Variants of a nanobody against a sigma-70 region 4 protein

The target is an RNA polymerase sigma-70 region 4 domain-containing protein from Bacillota.

Target sequence: MKNILYDGYLGPRLPREVQLKRVQRVMQEELTPLQRETLIAFYFQEQTLTQIAADRGVNKSTVCRTLKRAEAKLRRYLKY

Starting nanobody, numbered sequentially along the chain: QVQLQESGGGLVQPGGSLRLSCAASGFLLDGYSMSWVRQAPGEGREWVSYIDGLDDPKYYADSVKGRFTIARDNVKNTLYLLMDSLKSDDTAVYYCARGLFGLPPSLGGAGLAVWGQGTQVTVSS

Computed backbone of the complex, before any changes:
């Protein structure tokens, strides 16, 4: 990943509610069910990566890859 | 309760070094993208550094690149900022912040979900 995340400023200030609604739309429309469920487990339910992996019977690395792919989609569809 | 607590700030001479710590409680740092953000008196907040949830990649503001190092210790559940070659322009309150959905700091509030209380760094008068 290049320095695309940095421009010396925190970016535009949207109300948190608007930002969260944009996230919810992307989650519903652009993510696979597995990607969406992984974001919900990690960010909304605040489960650990180890818990998620155990619940699914997979390696932690598999959960990590799914989470990263979901996050990459969010970045793509949420303008910067 | 989810909390971030910074420590390790203080008064230091120009050219000096400090290590800031950010202890997380109520959640495990593992998997969360984390940032350091600073605010000088009378200024807006300035993003300083970012570490991805899987520790790669790491990013730094141009003003601190080569002088500051961000690191995470998942065993101690603590985020660090190693600051070397400090200058007067580095004087600020330093905050750590937990990323939301892996979003970059440039997305403002959507990118940074949980904030610490801050620790003061003062590079000599």
């Amino acid at each position: 990943m290049k320095n695309i995340l940095y421009d010396g400023y925190l970016g535009p200030r949207l109300p948190r509610e608007v930002q969260l609604k944009r996230v919810q739309r992307v989650m519903q429309e652009e993510l696979t069910p597995l990607q969406r469920e992984t974001l919900i487990a990690f960010y909304f339910q605040e489960q650990t990566l180890t818990q998620i992996a155990a619940d699914r019977g997979v390696n932690k690395s598999t959960v990590c890859r799914t989470l990263k792919r979901a996050e990459a989609k969010l970045r793509r569809y949420l303008k910067y | 309760q989810v909390q971030l607590q910074e420590s390790g700030g203080g008064l230091v001479q120009p050219g000096g070094s400090l290590r800031l710590s950010c202890a997380a409680s109520g959640f495990l740092l593992d998997g969360y993208s984390m940032s350091w953000v600073r605010q000088a008196p009378g200024e807006g907040r300035e993003w300083v550094s970012y570490i991805d949830g899987l520790d790669d990649p790491k990013y730094y503001a141009d003003s601190v690149k080569g002088r500051f190092t961000i690191a995470r210790d998942n065993v101690k559940n603590t985020l660090y900022l190693l600051m070397d070659s400090l200058k007067s322009d580095d004087t600020a309150v330093y905050y750590c912040a937990r990323g939301l959905f892996g979003l970059p700091p440039s997305l403002g509030g959507a990118g940074l979900a949980v904030w610490g209380q801050g620790t003061q760094v003062t590079v000599s008068s």

Every structure and binding outcome here is a computed prediction, not a measurement.

1. What does R98L/L100F/G109E do to the starting nanobody, the first parent? Predicted binding is greatly reduced. In the parent's CDR3 loop, R98 forms a salt bridge with target E46, while L100 and G109 only graze the helix carrying target R16. Leucine cannot keep that bridge, but the variant has no reliable modelled pose, and the loss cannot be assigned to one mutation.

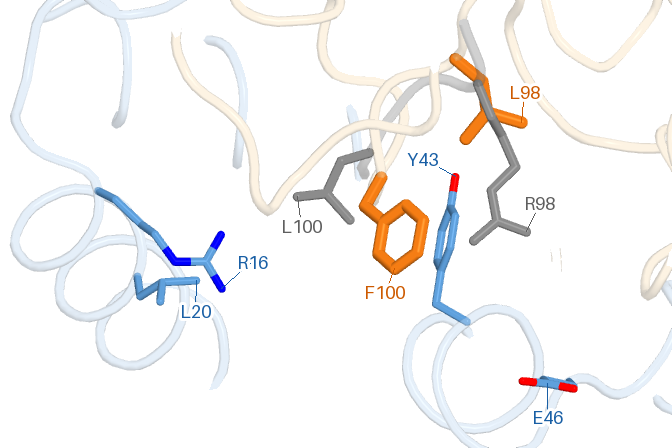
L100F and R98L, with old side chains in gray, new ones in orange, and target R16, L20, Y43 and E46 in blue. In every panel, a dashed line is a polar contact in that particular model; some don't hold up in repeat predictions, and the text doesn't count them.

2. How does L28S/G99L/G109Y compare with the same parent? It improves predicted binding and becomes the parent. Where glycine offered little, Y109 lies against target Q19 and L78 and hydrogen-bonds to the L78 backbone. S28 loosens the contact with target T48, and position 99 still only brushes target Y43. The pose shifts, bringing binder R45, L100 and F101 against target L10, Y43 and M27, respectively. The tyrosine is a plausible contributor, though it is not tested alone.

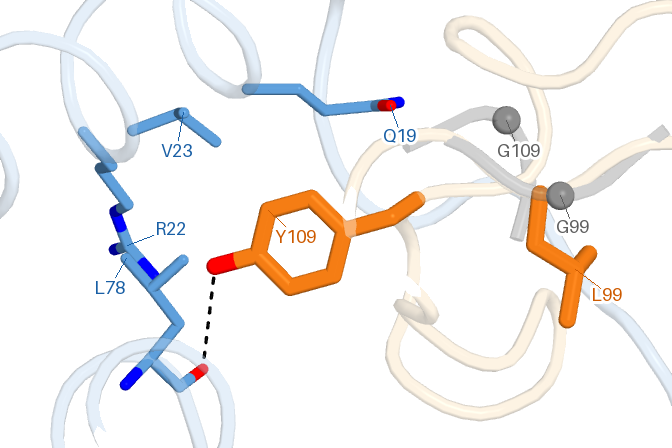
G109Y and G99L, shown with target Q19, R22, V23 and L78.

3. What follows from Y32F/F101S/L103Y? Predicted binding is sharply reduced, and no dependable pose emerges. The parent's F101 sits among target V23, M27, L39, Y43, F44 and L74, a hydrophobic pocket that serine is too small and polar to fill. Binder Y32 also loses the hydroxyl that bonds to the target F42 backbone, and a bulkier ring replaces L103 beside target R75 and L78. Any of these could contribute.

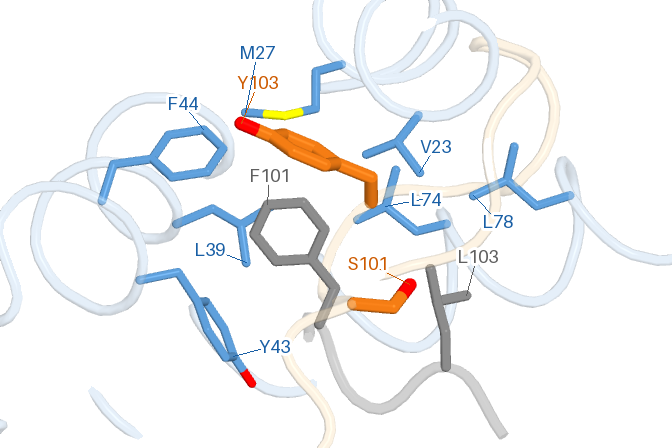
F101S and L103Y laid onto the parent's pose, with target V23, M27, L39, Y43, F44, L74 and L78.

4. What is the effect of S106Y alone? Predicted binding is improved, and the mutation is carried forward. Serine skims target loop residues Y6, Y9 and L10, and tyrosine touches Y9, L10 and G11 just as lightly, so its own contacts do not explain the gain. The benefit may be indirect: binder R45 gains a salt bridge with target D7, and binder E46 and Y109 meet target Y9 and Y80, although binder G108 loses a backbone hydrogen bond to target Q19.

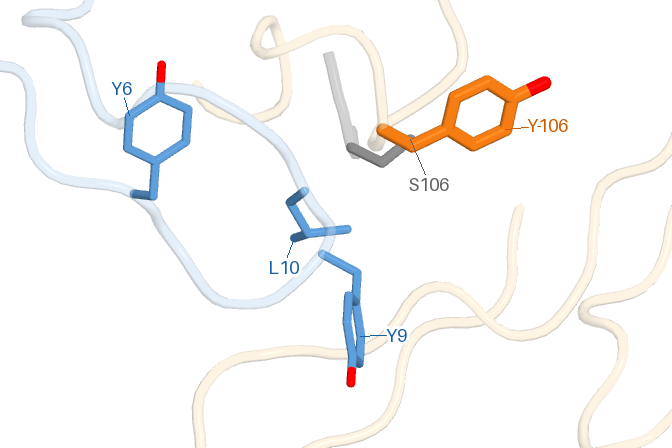
S106Y beside target Y6, Y9 and L10.

5. Does L103V, which removes a single carbon, make a difference? Yes, predicted binding is greatly reduced. Leucine reaches L74, R75 and L78 on a target helix, whereas valine keeps only L78. Framework contacts also rearrange, with binder W47 meeting target Y6 and binder R45 losing its bridge to target D7. The shorter, beta-branched side chain probably lacks the reach to cover this surface.

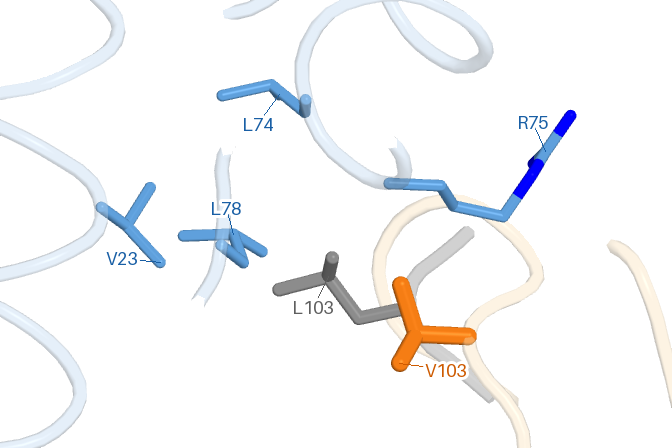
L103V with target V23, L74, R75 and L78.

6. How does the parent respond to G102H? Its predicted binding is strongly reduced. Glycine hydrogen-bonds through its backbone to target Y43, while histidine instead bonds to target E71 and rests against E71 and R75. These new contacts come with a shifted pose, in which binder R45 and E46 lose contacts with target D7, Y9 and L10. A side chain here seems to fit only by displacing the nanobody.

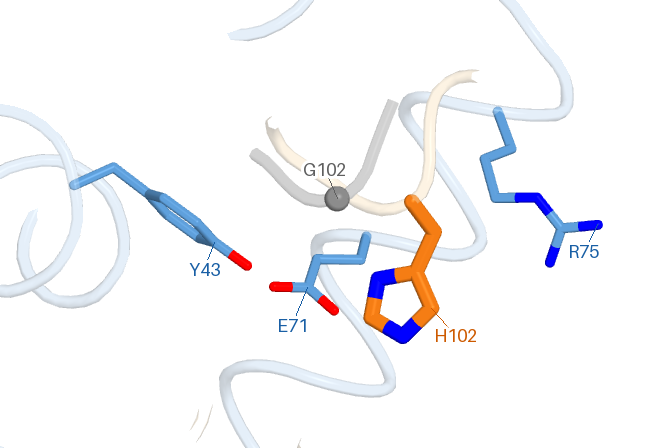
G102H with target Y43, E71 and R75.

7. Where does K58T/Y106D/A110G leave predicted binding? It is reduced by a wide margin. Binder position 58 has no lasting target contact before or after, and positions 106 and 110 stay in slight contact around the target's L10 loop. Binder R45 and E46 lose target D7 and Y9, contacts that arrived with Y106, and a new bridge from binder D55 to target K68 does not make up for the changes. Losing the ring may matter, but it is not isolated here.

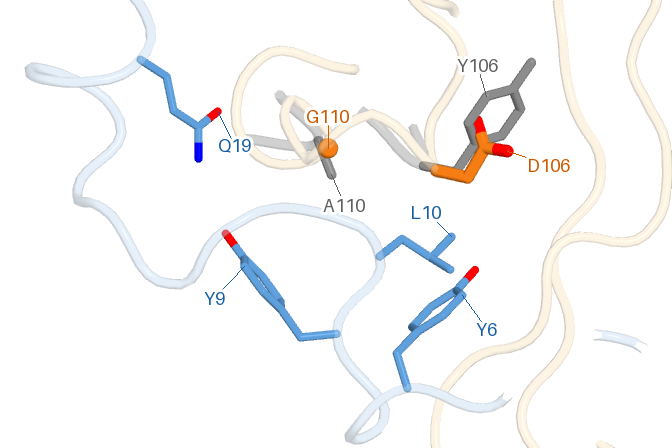
Y106D and A110G with target Y6, Y9, L10 and Q19.

8. What happens when G31I/G102K/G111Q replaces three glycines? Predicted binding is heavily reduced, leaving no trustworthy pose. In the parent, G31 lies near target F42 and Y43, the G102 backbone bonds to target Y43, and the G111 backbone bonds to target R16 and Q19. Large side chains could obstruct such close approaches, though their separate effects are unknown.

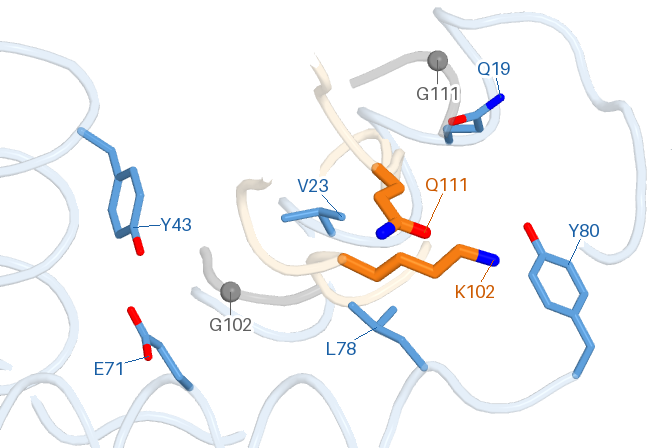
G102K and G111Q laid onto the parent's pose, with target Q19, V23, Y43, E71, L78 and Y80.

9. How does G102S/L107I/A110V fare? This variant has much reduced predicted binding. S102 trades the backbone bond to target Y43 for bonds to target E71 and R75. I107 gives up leucine's contact with target R75, while V110 fits more closely against target L10 and G11 than alanine does. The pose shifts, as with G102H, suggesting that even a small side chain at 102 is disruptive, although the other mutations may share the blame.

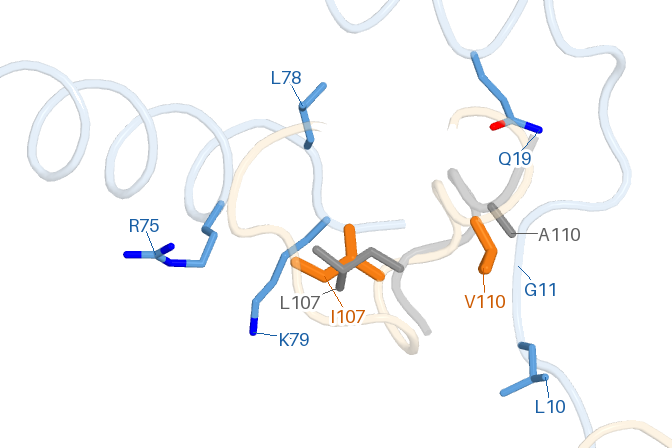
L107I and A110V with target L10, G11, Q19, R75, L78 and K79.

10. What comes of Y32W/L54I/P57L, in CDR1 and CDR2? Predicted binding is improved, making this variant the parent. I54 keeps leucine's contacts with target C64 and K68 and adds L67 on the same helix, and neighbouring binder D55 gains a salt bridge with K68. W32 stays against target F42 and Y43 without tyrosine's hydrogen bond. L57 makes no steady contact, where proline grazed target K68. A closer fit of CDR2 to the helix may explain the gain.

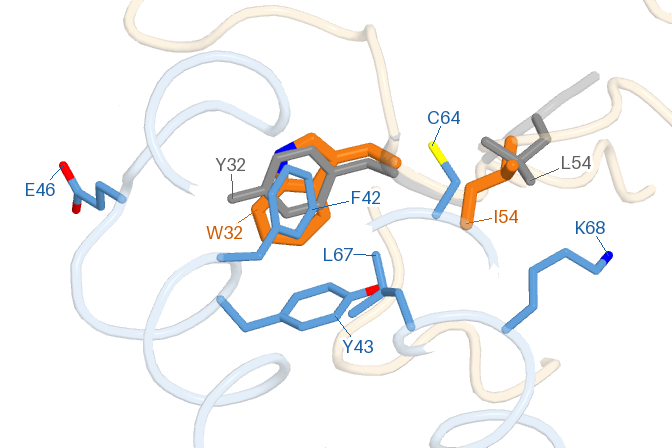
L54I and Y32W with target F42, Y43, E46, C64, L67 and K68.

11. What does D30V/F101V/A110K do to this parent? Predicted binding is severely reduced, and the variant cannot be placed with confidence. D30V removes a salt bridge with target K60, F101V takes the ring out of the hydrophobic pocket, and A110K puts a long, charged side chain near target L10 and Q19. As in variant 3, an underfilled pocket is a likely but unproven cause.

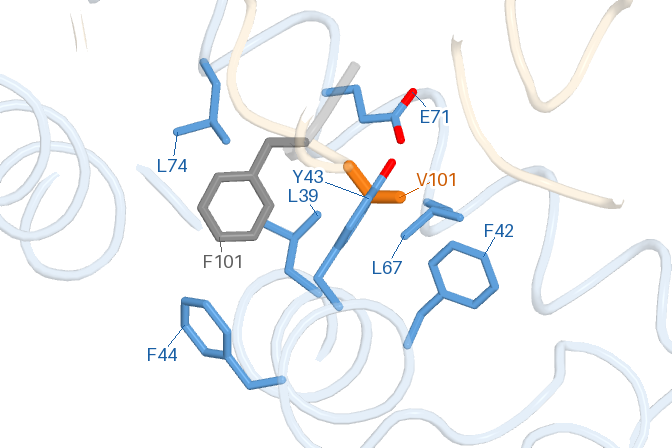
F101V laid onto the parent's pose, with target L39, F42, Y43, F44, L67, E71 and L74.

12. How does W32Y/Y106E/Y109I compare? Here predicted binding is greatly reduced. The parent's Y109 lies against target Q19, V23 and L78 and hydrogen-bonds to target R22 and the L78 backbone. Isoleucine, with neither ring nor hydroxyl, holds none of these contacts. E106 touches the target loop only lightly, as tyrosine does, and Y32 regains its bond to the target F42 backbone. Position 109 shows the clearest structural loss.

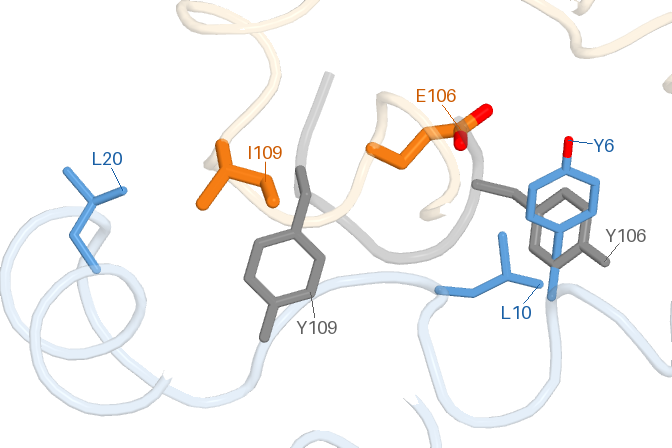
Y109I and Y106E, with the parent laid onto the new pose and target Y6, L10 and L20 drawn.

13. What is the result of P105V/L107E/L112Y, all in CDR3? Predicted binding is steeply reduced. In the parent, P105 rests on target L10 and L107 on target R75, and neither replacement keeps a steady contact. L112 spans target R16, Q19 and L20, but tyrosine retains only L20. As the pose moves, binder I54 loses target L67 and F101 loses target M27, so the damage appears widely spread.

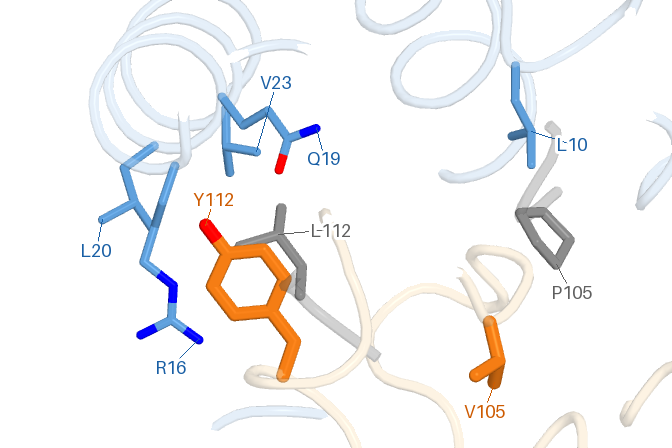
L112Y and P105V with target L10, R16, Q19, L20 and V23.

14. What do the larger side chains of G108W/Y109W/A110H bring? They leave predicted binding greatly reduced. W108 meets target L14, Q19, R22 and L78, but glycine's backbone-to-backbone bond with target L10 is gone. W109 touches target L78 and K79 without tyrosine's hydrogen bonds, and H110 meets target R13. The added bulk seems to unseat the nanobody, since in the shifted pose binder I54, F101 and L103 all lose some packing.

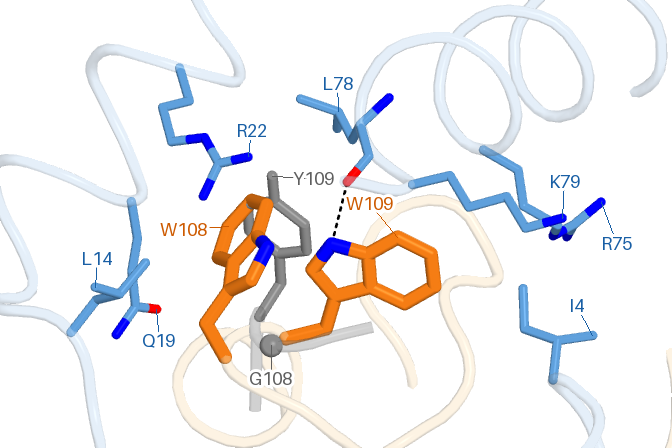
G108W and Y109W with target I4, L14, Q19, R22, R75, L78 and K79.

15. What does W32Y do by itself? Predicted binding is essentially unchanged, and the parent keeps W32. Either ring lies against target F42 and Y43. Tyrosine adds a hydrogen bond to the F42 backbone, and binder R98 regains its bridge with target E46, with no net benefit. This suggests that the loss in variant 12 comes from Y106E, Y109I or both, and the gain in variant 10 from L54I, P57L or both.

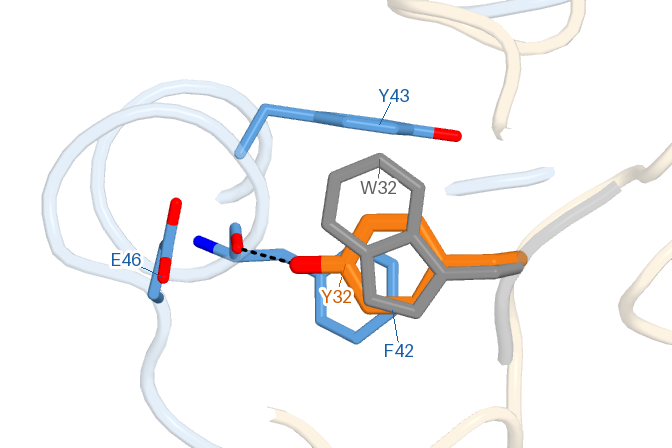
W32Y with target F42, Y43 and E46.

16. How does G31V/L103W/Y109M turn out? Predicted binding is drastically reduced, with no reliable pose to inspect. Valine adds bulk near target F42 and Y43, tryptophan may crowd the place where leucine fits target L74, R75 and L78, and methionine cannot reproduce tyrosine's hydrogen bonds to target R22 and L78. Each explanation is inferred from the parent's structure.

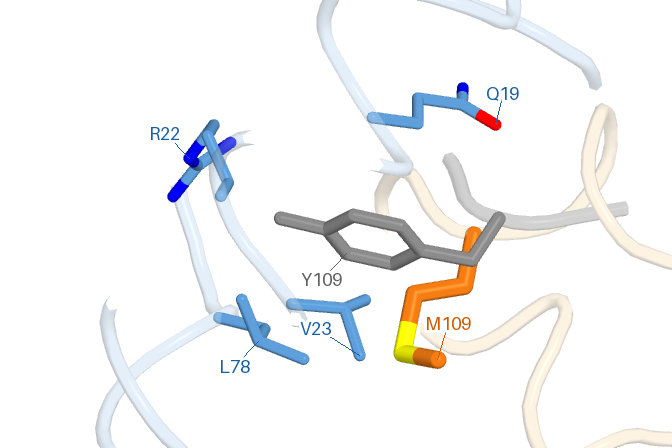
Y109M with target Q19, R22, V23 and L78.

The best design overall is variant 10, which carries L28S/Y32W/L54I/P57L/G99L/S106Y/G109Y relative to the start. Its predicted binding is greatly improved over the starting nanobody, and its interface is modelled with confidence.

Final sequence: QVQLQESGGGLVQPGGSLRLSCAASGFSLDGWSMSWVRQAPGEGREWVSYIDGIDDLKYYADSVKGRFTIARDNVKNTLYLLMDSLKSDDTAVYYCARLLFGLPPYLGYAGLAVWGQGTQVTVSS

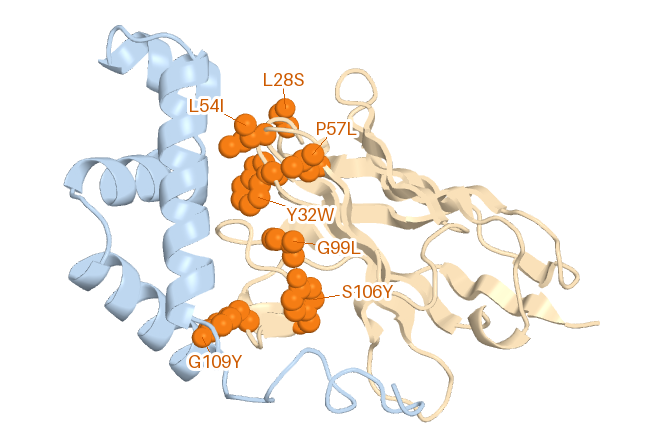
The whole final complex, with the target in pale blue, the binder in pale orange and side chains that differ from the start as orange spheres.

Against this target, the predictions favor a largely hydrophobic CDR3 with closely matched side-chain sizes. Binder F101 fills the pocket lined by target V23, M27, L39, Y43, F44 and L74, and position 103 needs leucine's reach across target L74, R75 and L78. Tyrosine at 109 supplies both packing and hydrogen bonds, and tyrosine is preferred at 106 despite little direct contact. Binder P105, L107 and L112 extend the nonpolar surface, while glycines at 102, 108 and 111 let the backbone bond to the target.

Outside CDR3, the favored binder has tryptophan or tyrosine at 32 against target F42 and Y43, an aliphatic residue such as isoleucine at 54, and aspartates at 30, 52 and 55 to pair with target K60 or K68. Its framework residues V37 and R45 lie against target L10.

The predictions most directly disfavor shortening binder L103 or putting a bulky side chain at 102. With less certainty, because the mutations come in groups, they also disfavor even a small side chain at 102, shrinking F101, replacing Y109, enlarging the other interface glycines and placing acidic residues at 106, 107 or 109. New local contacts are a poor trade when they pull the rest of the nanobody out of place.